# Substitution by substitution: a nanobody against a bacterial HMA domain

The target is an HMA domain-containing protein from Bacteria, and the binder is a nanobody; residues are numbered sequentially along each chain.

Target sequence: MQKNIYNLNNLTCEACIKLSKIKLSKIPGVHKVEIDSDGKTEVYAERIVPKEEVQEALSDTDYQVK

Starting nanobody, the first working design: QVQLVESGGRLVQTGGSLRLSCAASGDGFSRYYMGWFRQAPGKEREFVAAISRRGDTTYYADSVAGRFTISRDNAKNTVALQMNSLKPEDTAIYYCAAMRLGPSGDGDAYWGQGTQVTVSS

The structures and the effects on binding described here were all computed, the effects from interface scores, and none was measured by experiment.

1. The first variant is Y33->I/G102->T, pairing a CDR1 change with one in CDR3. It may well bind the target as tightly as the working design, by prediction, so the working design stays as it is. Y33 lies against the target's L19 and D60 and hydrogen-bonds to D60; I33 keeps only L19. At 102, glycine grazes the target's N10, D62 and Y63, and threonine does little more. M99 of the binder also loses its contact with the target's C16. Isoleucine is still greasy enough for L19, which may be why the lost hydrogen bond costs so little.

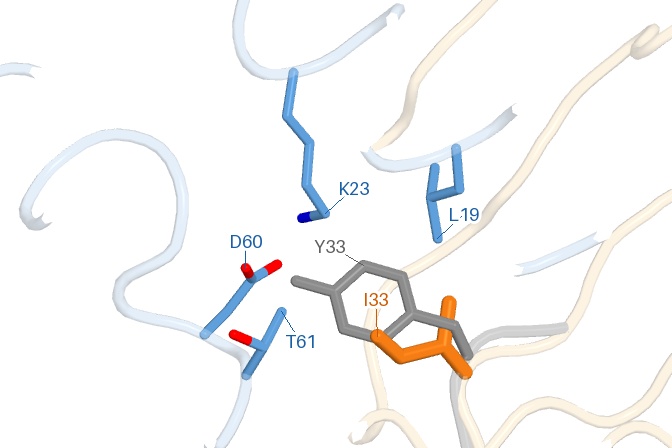
Y33->I near the target's L19, K23, D60 and T61, with the old side chain gray, the new one orange and the target's residues blue. These views use one predicted model apiece and draw its polar contacts as dashes; only those that persist from model to model count as bonds in the text.

2. Next comes R53->L/D108->Q, in CDR2 and CDR3. Under this pair, predicted affinity for the target holds steady, and neither substitution is kept. The side chain of R53 hydrogen-bonds to the backbone of the target's D60, whereas L53 only brushes that residue. D108 touches the target's T12 and C13 lightly, and Q108 reaches just C13. Leucine cannot replace arginine's hydrogen bond, so that bond was probably worth little in this design, though the paired change blurs the reading.

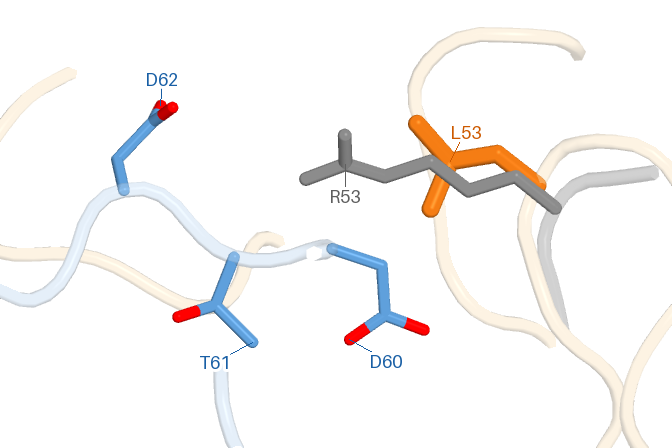
R53->L beside the target's D60, T61 and D62.

3. This variant is G102->D/D106->E, both in CDR3. Once the pair is introduced, the binder becomes neither a tighter nor a weaker binder in the computed ranking, and the working design stands. D102 now sits against the target's D62, two negative charges close together. Position 106 has no lasting contact with the target before or after. Elsewhere, the backbone of P103 gains a hydrogen bond to the target's N10, which may offset the repulsion at D62.

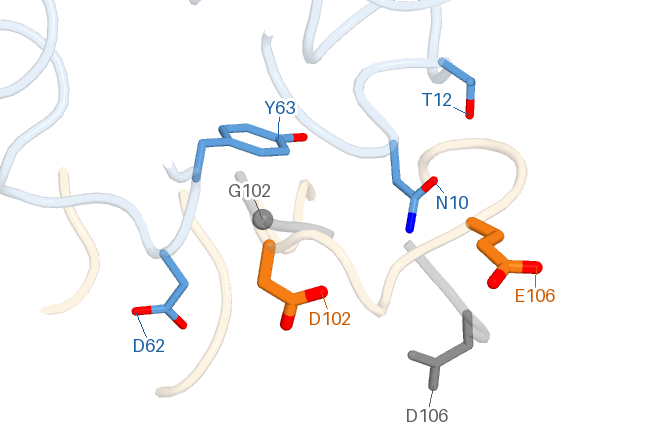
G102->D and D106->E near the target's N10, T12, D62 and Y63.

4. Y59->F is a single substitution in CDR2. Computationally, the binder carrying it bound comparably to the working design, which is therefore retained. Y59 covers the target's L19, I22, K23 and K26 and hydrogen-bonds to K23. F59 still covers L19, I22 and K23 but gives up the hydrogen bond and the contact with K26, while the backbone of P103 picks up a hydrogen bond to the target's N10. The aromatic ring, which both residues share, probably does most of the work here.

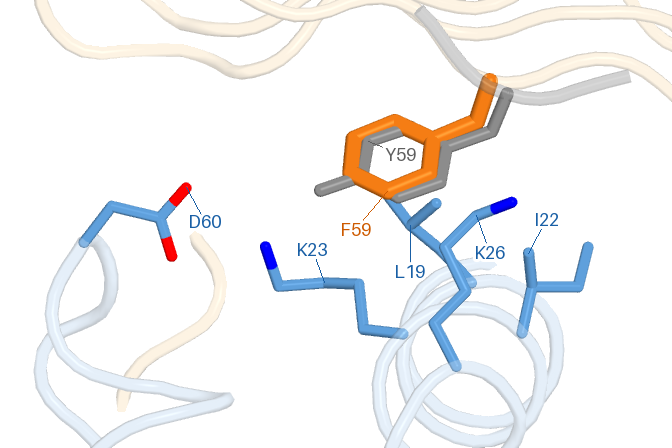
Y59->F against the target's L19, I22, K23, K26 and D60.

5. Y33->N/Y59->R replaces two tyrosines, one in CDR1 and one in CDR2. What happens to predicted binding with this pair is that it goes down, and both tyrosines stay. The model no longer places the binder reliably, so no new contacts can be read. What was at stake is clear: Y33 met the target's L19 and D60, and Y59 met L19, I22, K23 and K26. Arginine at 59 would bring positive charge towards two lysines, a plausible part of the problem, but the two changes cannot be separated.

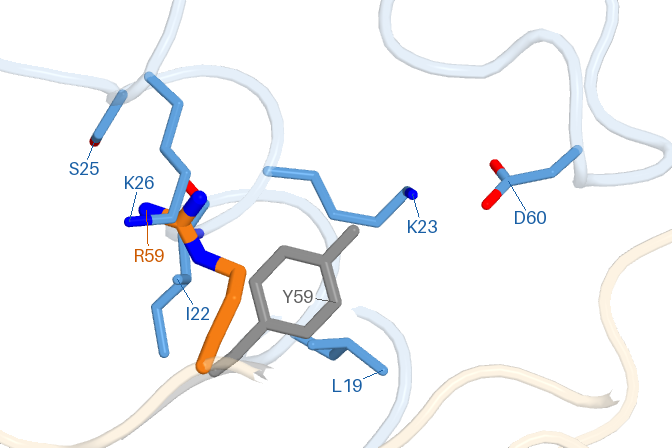
Y59->R, laid onto the earlier design's pose, near the target's L19, I22, K23, S25, K26 and D60.

6. Y33->I/G102->V returns to the positions of the first variant, with valine at 102. The pair may well bind the target as tightly as the working design, according to the model, and is not carried forward. As before, I33 holds the target's L19 but loses D60, and M99 loses C16. V102 does settle against the target's D62, where glycine only grazed it. Valine offers that acidic residue no polar partner, which may be why the extra contact brings no gain.

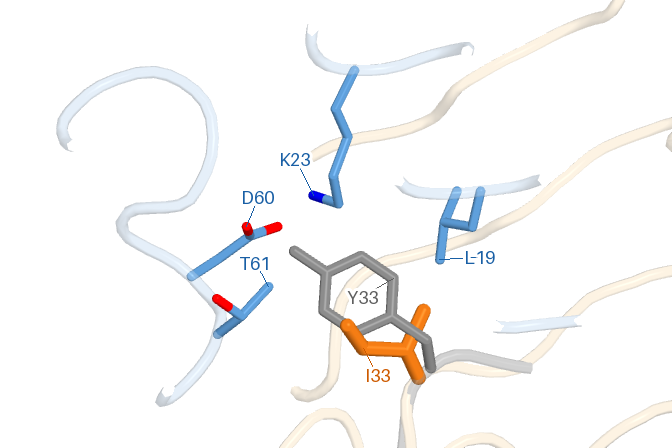
Y33->I near the target's L19, K23, D60 and T61.

7. G102->Y tests position 102 by itself. Under this substitution, predicted affinity for the target holds steady, and glycine remains. Y102 lies against the target's D62, a firmer contact than glycine's light touch on N10, D62 and Y63, but no hydrogen bond appears. Sheer size at 102 therefore seems to buy little.

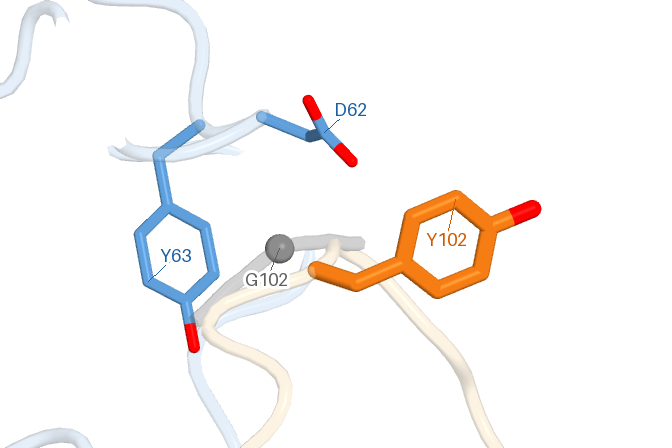
G102->Y beside the target's D62 and Y63.

8. A50->R is another single substitution, in CDR2. Once it is introduced, the binder becomes a weaker binder by prediction, and alanine is kept. A50 is a small residue resting on the target's L19. With arginine there, the model cannot settle on a reliable arrangement, so the new contacts are unknown. The likeliest reason is bulk: a long, charged side chain has to fit where a methyl group sat.

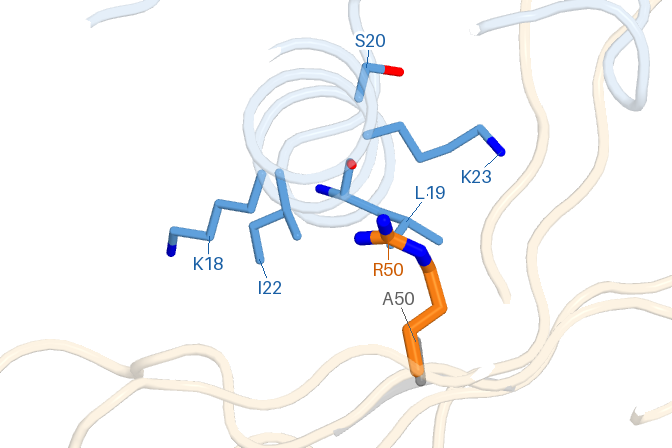
A50->R, laid onto the earlier design's pose, near the target's K18, L19, S20, I22 and K23.

9. L101->V/P103->A trims two CDR3 side chains. Computationally, the binder carrying both bound comparably to the working design, which does not change. L101 touches the target's C16, L19, T61 and Y63; V101 loses only L19 and keeps the backbone-to-backbone hydrogen bond with D62. A103 retreats to a light touch on N10 and D62, where proline also met Y63. New hydrogen bonds from the backbones of G102 to N10 and D106 to T12 may make up for the lost packing.

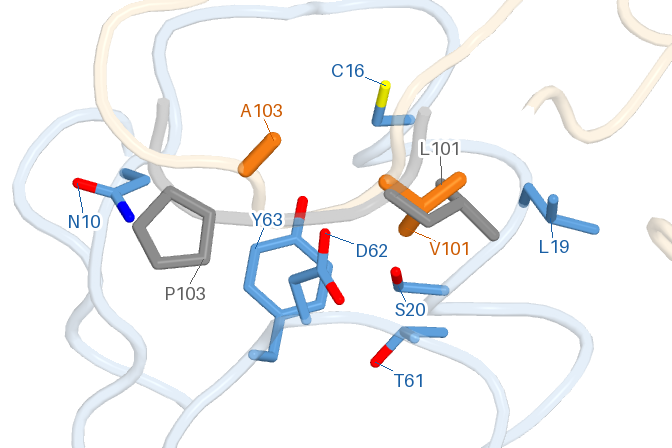
L101->V and P103->A near the target's N10, C16, L19, S20, T61, D62 and Y63.

10. Y59->G/L101->Y removes a large side chain from CDR2 and adds one in CDR3. What happens to predicted binding is that it stays put, and so does the working design. G59 merely skims the target's K18, L19 and I22. Y101 keeps leucine's contacts, adds K23, and hydrogen-bonds to both the backbone and the side chain of S20. The binder also shifts on the target, and Y33 swaps D60 for C16. The aromatic bulk gained at 101 may balance what is lost at 59.

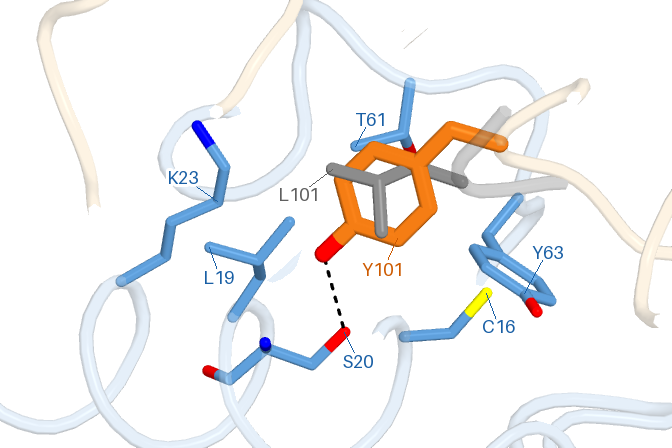
L101->Y among the target's C16, L19, S20, K23, T61 and Y63.

11. R100->K is a conservative substitution in CDR3. The variant may well bind the target as tightly as the working design, the model suggests, and arginine is retained. Neither residue makes a lasting contact with the target. The one recorded loss is elsewhere, a hydrogen bond from the backbone of R45 to the target's K18. With charge preserved and no direct contact to disturb, little change is to be expected.

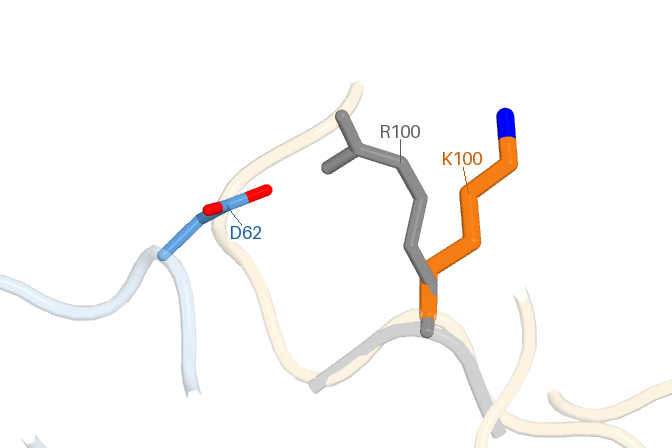
R100->K, shown with the target's D62.

12. Y33->F/A109->D combines CDR1 with the end of CDR3. Under this pair, predicted affinity for the target goes up, and both substitutions enter the working design. F33 still lies against the target's L19 and D60 but lacks the hydrogen bond to D60. A109 only grazed C13 and A15; D109 sits firmly against both, and its side chain hydrogen-bonds to the backbone of E14 and A15. R45 gains a salt bridge with E14, R53 one with D62, and Y59 a hydrogen bond to D60. The new polar contacts of D109 are the likeliest source of the gain, though the pair was not split.

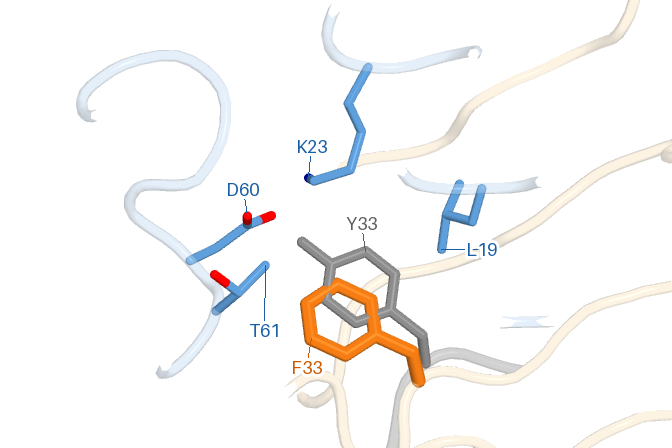
Y33->F near the target's L19, K23, D60 and T61.

13. P103->N/D109->S is built on that new working design. Once it is introduced, the binder becomes a weaker binder by prediction, so P103 and D109 stay. N103 hardly meets the target's D62, which proline had covered. S109 keeps C13 but loses A15 and the hydrogen bonds to the backbone of E14 and A15. The backbone of R45 also lets go of K18. Serine's shorter, uncharged side chain may be unable to do aspartate's job, but the change at 103 could contribute.

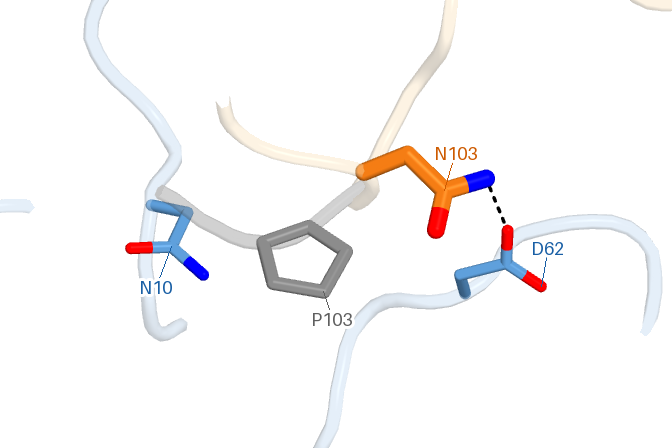
P103->N near the target's N10 and D62.

14. L101->I/D109->S tries serine at 109 again with a different partner. Computationally, the binder carrying the pair bound unfavorably compared with the working design, and neither change is adopted. S109 again keeps only C13 and loses its hydrogen bonds. I101 exchanges the target's L19 for L11, and F47 and A50 lose L19 too. F33 gains K23 and T61, and the backbone of P103 bonds to that of Q64, without rescuing the prediction. Losing aspartate's polar contacts again offers a reason, though the shift away from L19 may matter as much.

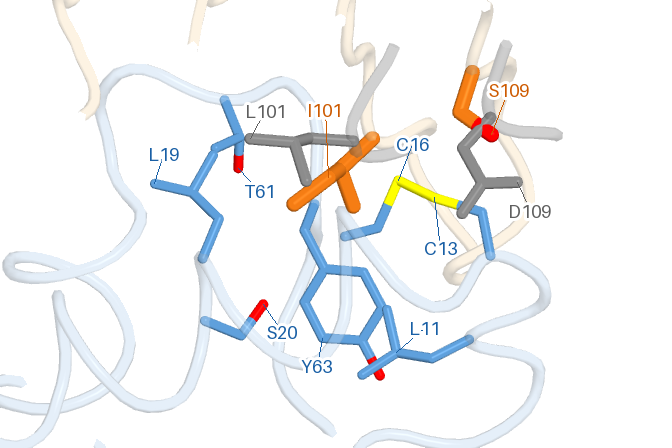
L101->I and D109->S near the target's L11, C13, C16, L19, S20, T61 and Y63.

15. G102->S/G105->A makes two small CDR3 changes. What happens to predicted binding is that it goes up, and both join the working design. S102 rests against the target's D62 and hydrogen-bonds to it, where glycine only grazed N10, D62 and Y63. Position 105 has no lasting contact with the target before or after. R53 loses its salt bridge with D62. A small polar side chain suits an acidic neighbor, so S102 is the likelier contributor, but A105 was never tested separately.

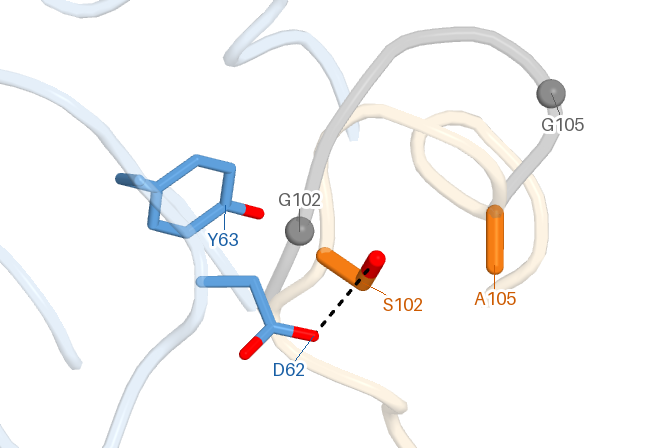
G102->S and G105->A near the target's D62 and Y63.

16. Y59->N is a single substitution in CDR2. The variant may well bind the target more tightly than the working design, by prediction, and N59 is carried forward. Y59 covered the target's L19, I22 and K23 and hydrogen-bonded to K23 and D60. N59 keeps just L19 and the hydrogen bond to K23. Meanwhile R53 regains its salt bridge with D62, and L101 gains contact with L19. Those gains may outweigh the lost packing, although the contact list alone would not have foretold it.

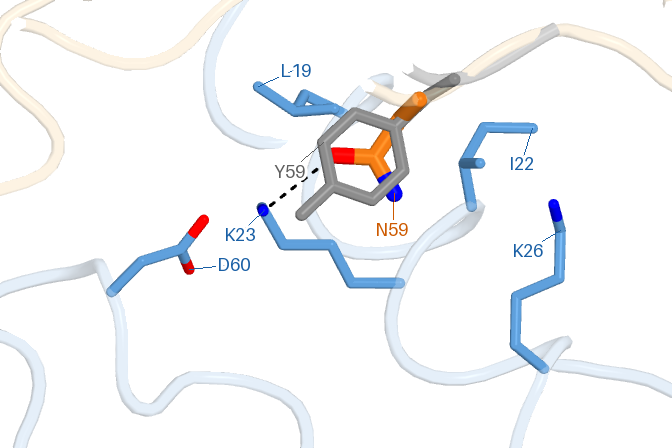
Y59->N near the target's L19, I22, K23, K26 and D60.

17. N59->M/S102->D alters both recently changed loops. Under this pair, predicted affinity for the target goes down, and by a large margin; N59 and S102 stay. The model loses its reliable placement of the binder, so there are no new contacts to read. N59 had held the target's L19 and K23, and S102 had rested on D62. Methionine lacks a polar group for K23, and aspartate puts like charge beside D62. Yet F59 and D102 were both tolerated earlier, so the size of this drop remains unexplained.

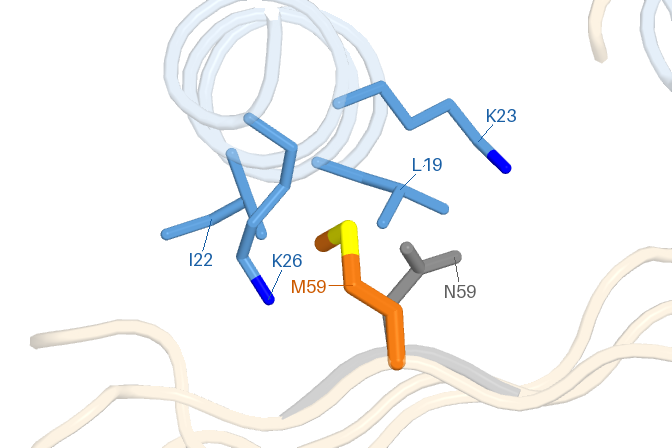
N59->M, laid onto the earlier design's pose, near the target's L19, I22, K23 and K26.

18. N59->Y/L101->A restores the tyrosine in CDR2 and shortens a CDR3 leucine. Once the pair is introduced, the binder becomes a far weaker binder in the prediction, and the working design is untouched. Y59 recovers its contacts with the target's I22 and K23 and its hydrogen bond to D60. A101 keeps T61 and the backbone-to-backbone hydrogen bond with D62, but loses C16, L19 and Y63. Undoing N59 alone should cost less than this, so the missing bulk at 101 is a likely contributor.

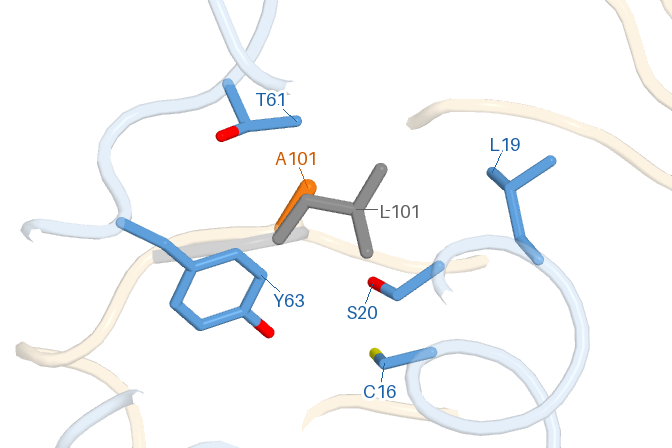
L101->A near the target's C16, L19, S20, T61 and Y63.

19. T57->Y/D109->P joins a CDR2 change to one at the end of CDR3. Computationally, the binder carrying both bound very unfavorably compared with the working design, and neither is kept. Y57 gains a solid contact with the target's D60, which threonine only brushed. P109 still touches C13 and A15 but loses the hydrogen bonds to the backbone of E14 and A15. R45 loses its salt bridge with E14, and W111 its contact there. Proline's side chain cannot hydrogen-bond, which probably explains part of the fall, though Y57 may share in it.

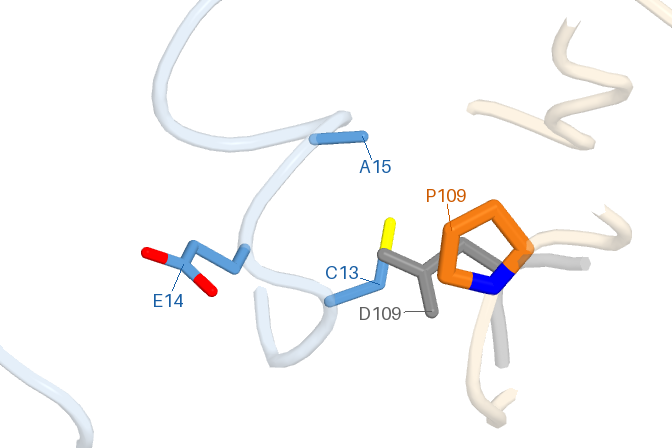
D109->P near the target's C13, E14 and A15.

The best design overall is therefore the one reached with Y59->N. It carries Y33->F, Y59->N, G102->S, G105->A and A109->D, and is predicted to bind far better than the starting nanobody.

Final sequence: QVQLVESGGRLVQTGGSLRLSCAASGDGFSRYFMGWFRQAPGKEREFVAAISRRGDTTNYADSVAGRFTISRDNAKNTVALQMNSLKPEDTAIYYCAAMRLSPSADGDDYWGQGTQVTVSS

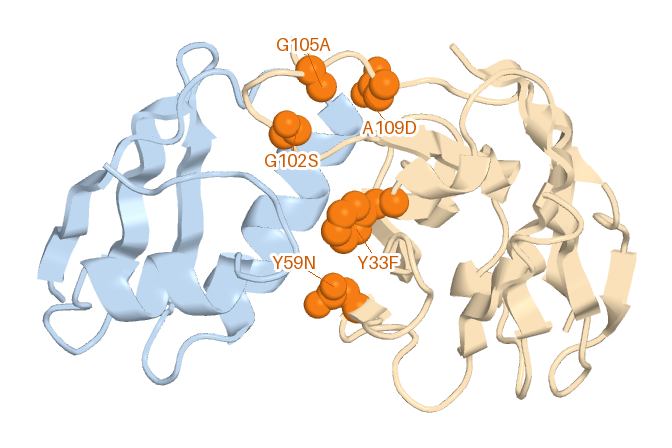
The whole final complex, with the target pale blue, the binder pale orange, and the side chains that differ from the start as orange spheres.

What does this target want from a binder? The predictions favor a greasy center with polar contacts around it. The center is the target's L19, with A15 and C16 beside it, met by F47, A50, M99 and L101. Position 50 should stay small, since arginine there alone weakens predicted binding. Leucine is the safest choice at 101: valine and tyrosine were tolerated in pairs, while isoleucine and alanine appeared only in weaker ones.

At 109, the predictions favor aspartate, whose side chain reaches the backbone of E14 and A15. It arrived with F33, and every pair that removed it scored worse, but it was never tested by itself. R45 adds a salt bridge with E14.

At 59, asparagine has the clearest support, having improved the prediction as a single change. Phenylalanine merely matched tyrosine, so more aromatic surface is not the answer there. At 102, small and polar serine looks best, with the caveat that it came with A105; threonine, valine, tyrosine and aspartate brought no gain in the earlier design. Position 33 accepts phenylalanine, and isoleucine was tolerated in pairs. R53 can pair with D62, though leucine was tolerated there early on, alongside another change.

The main things to avoid are bulk at 50, loss of the acidic side chain at 109, and probably added positive charge near the target's K23 and K26.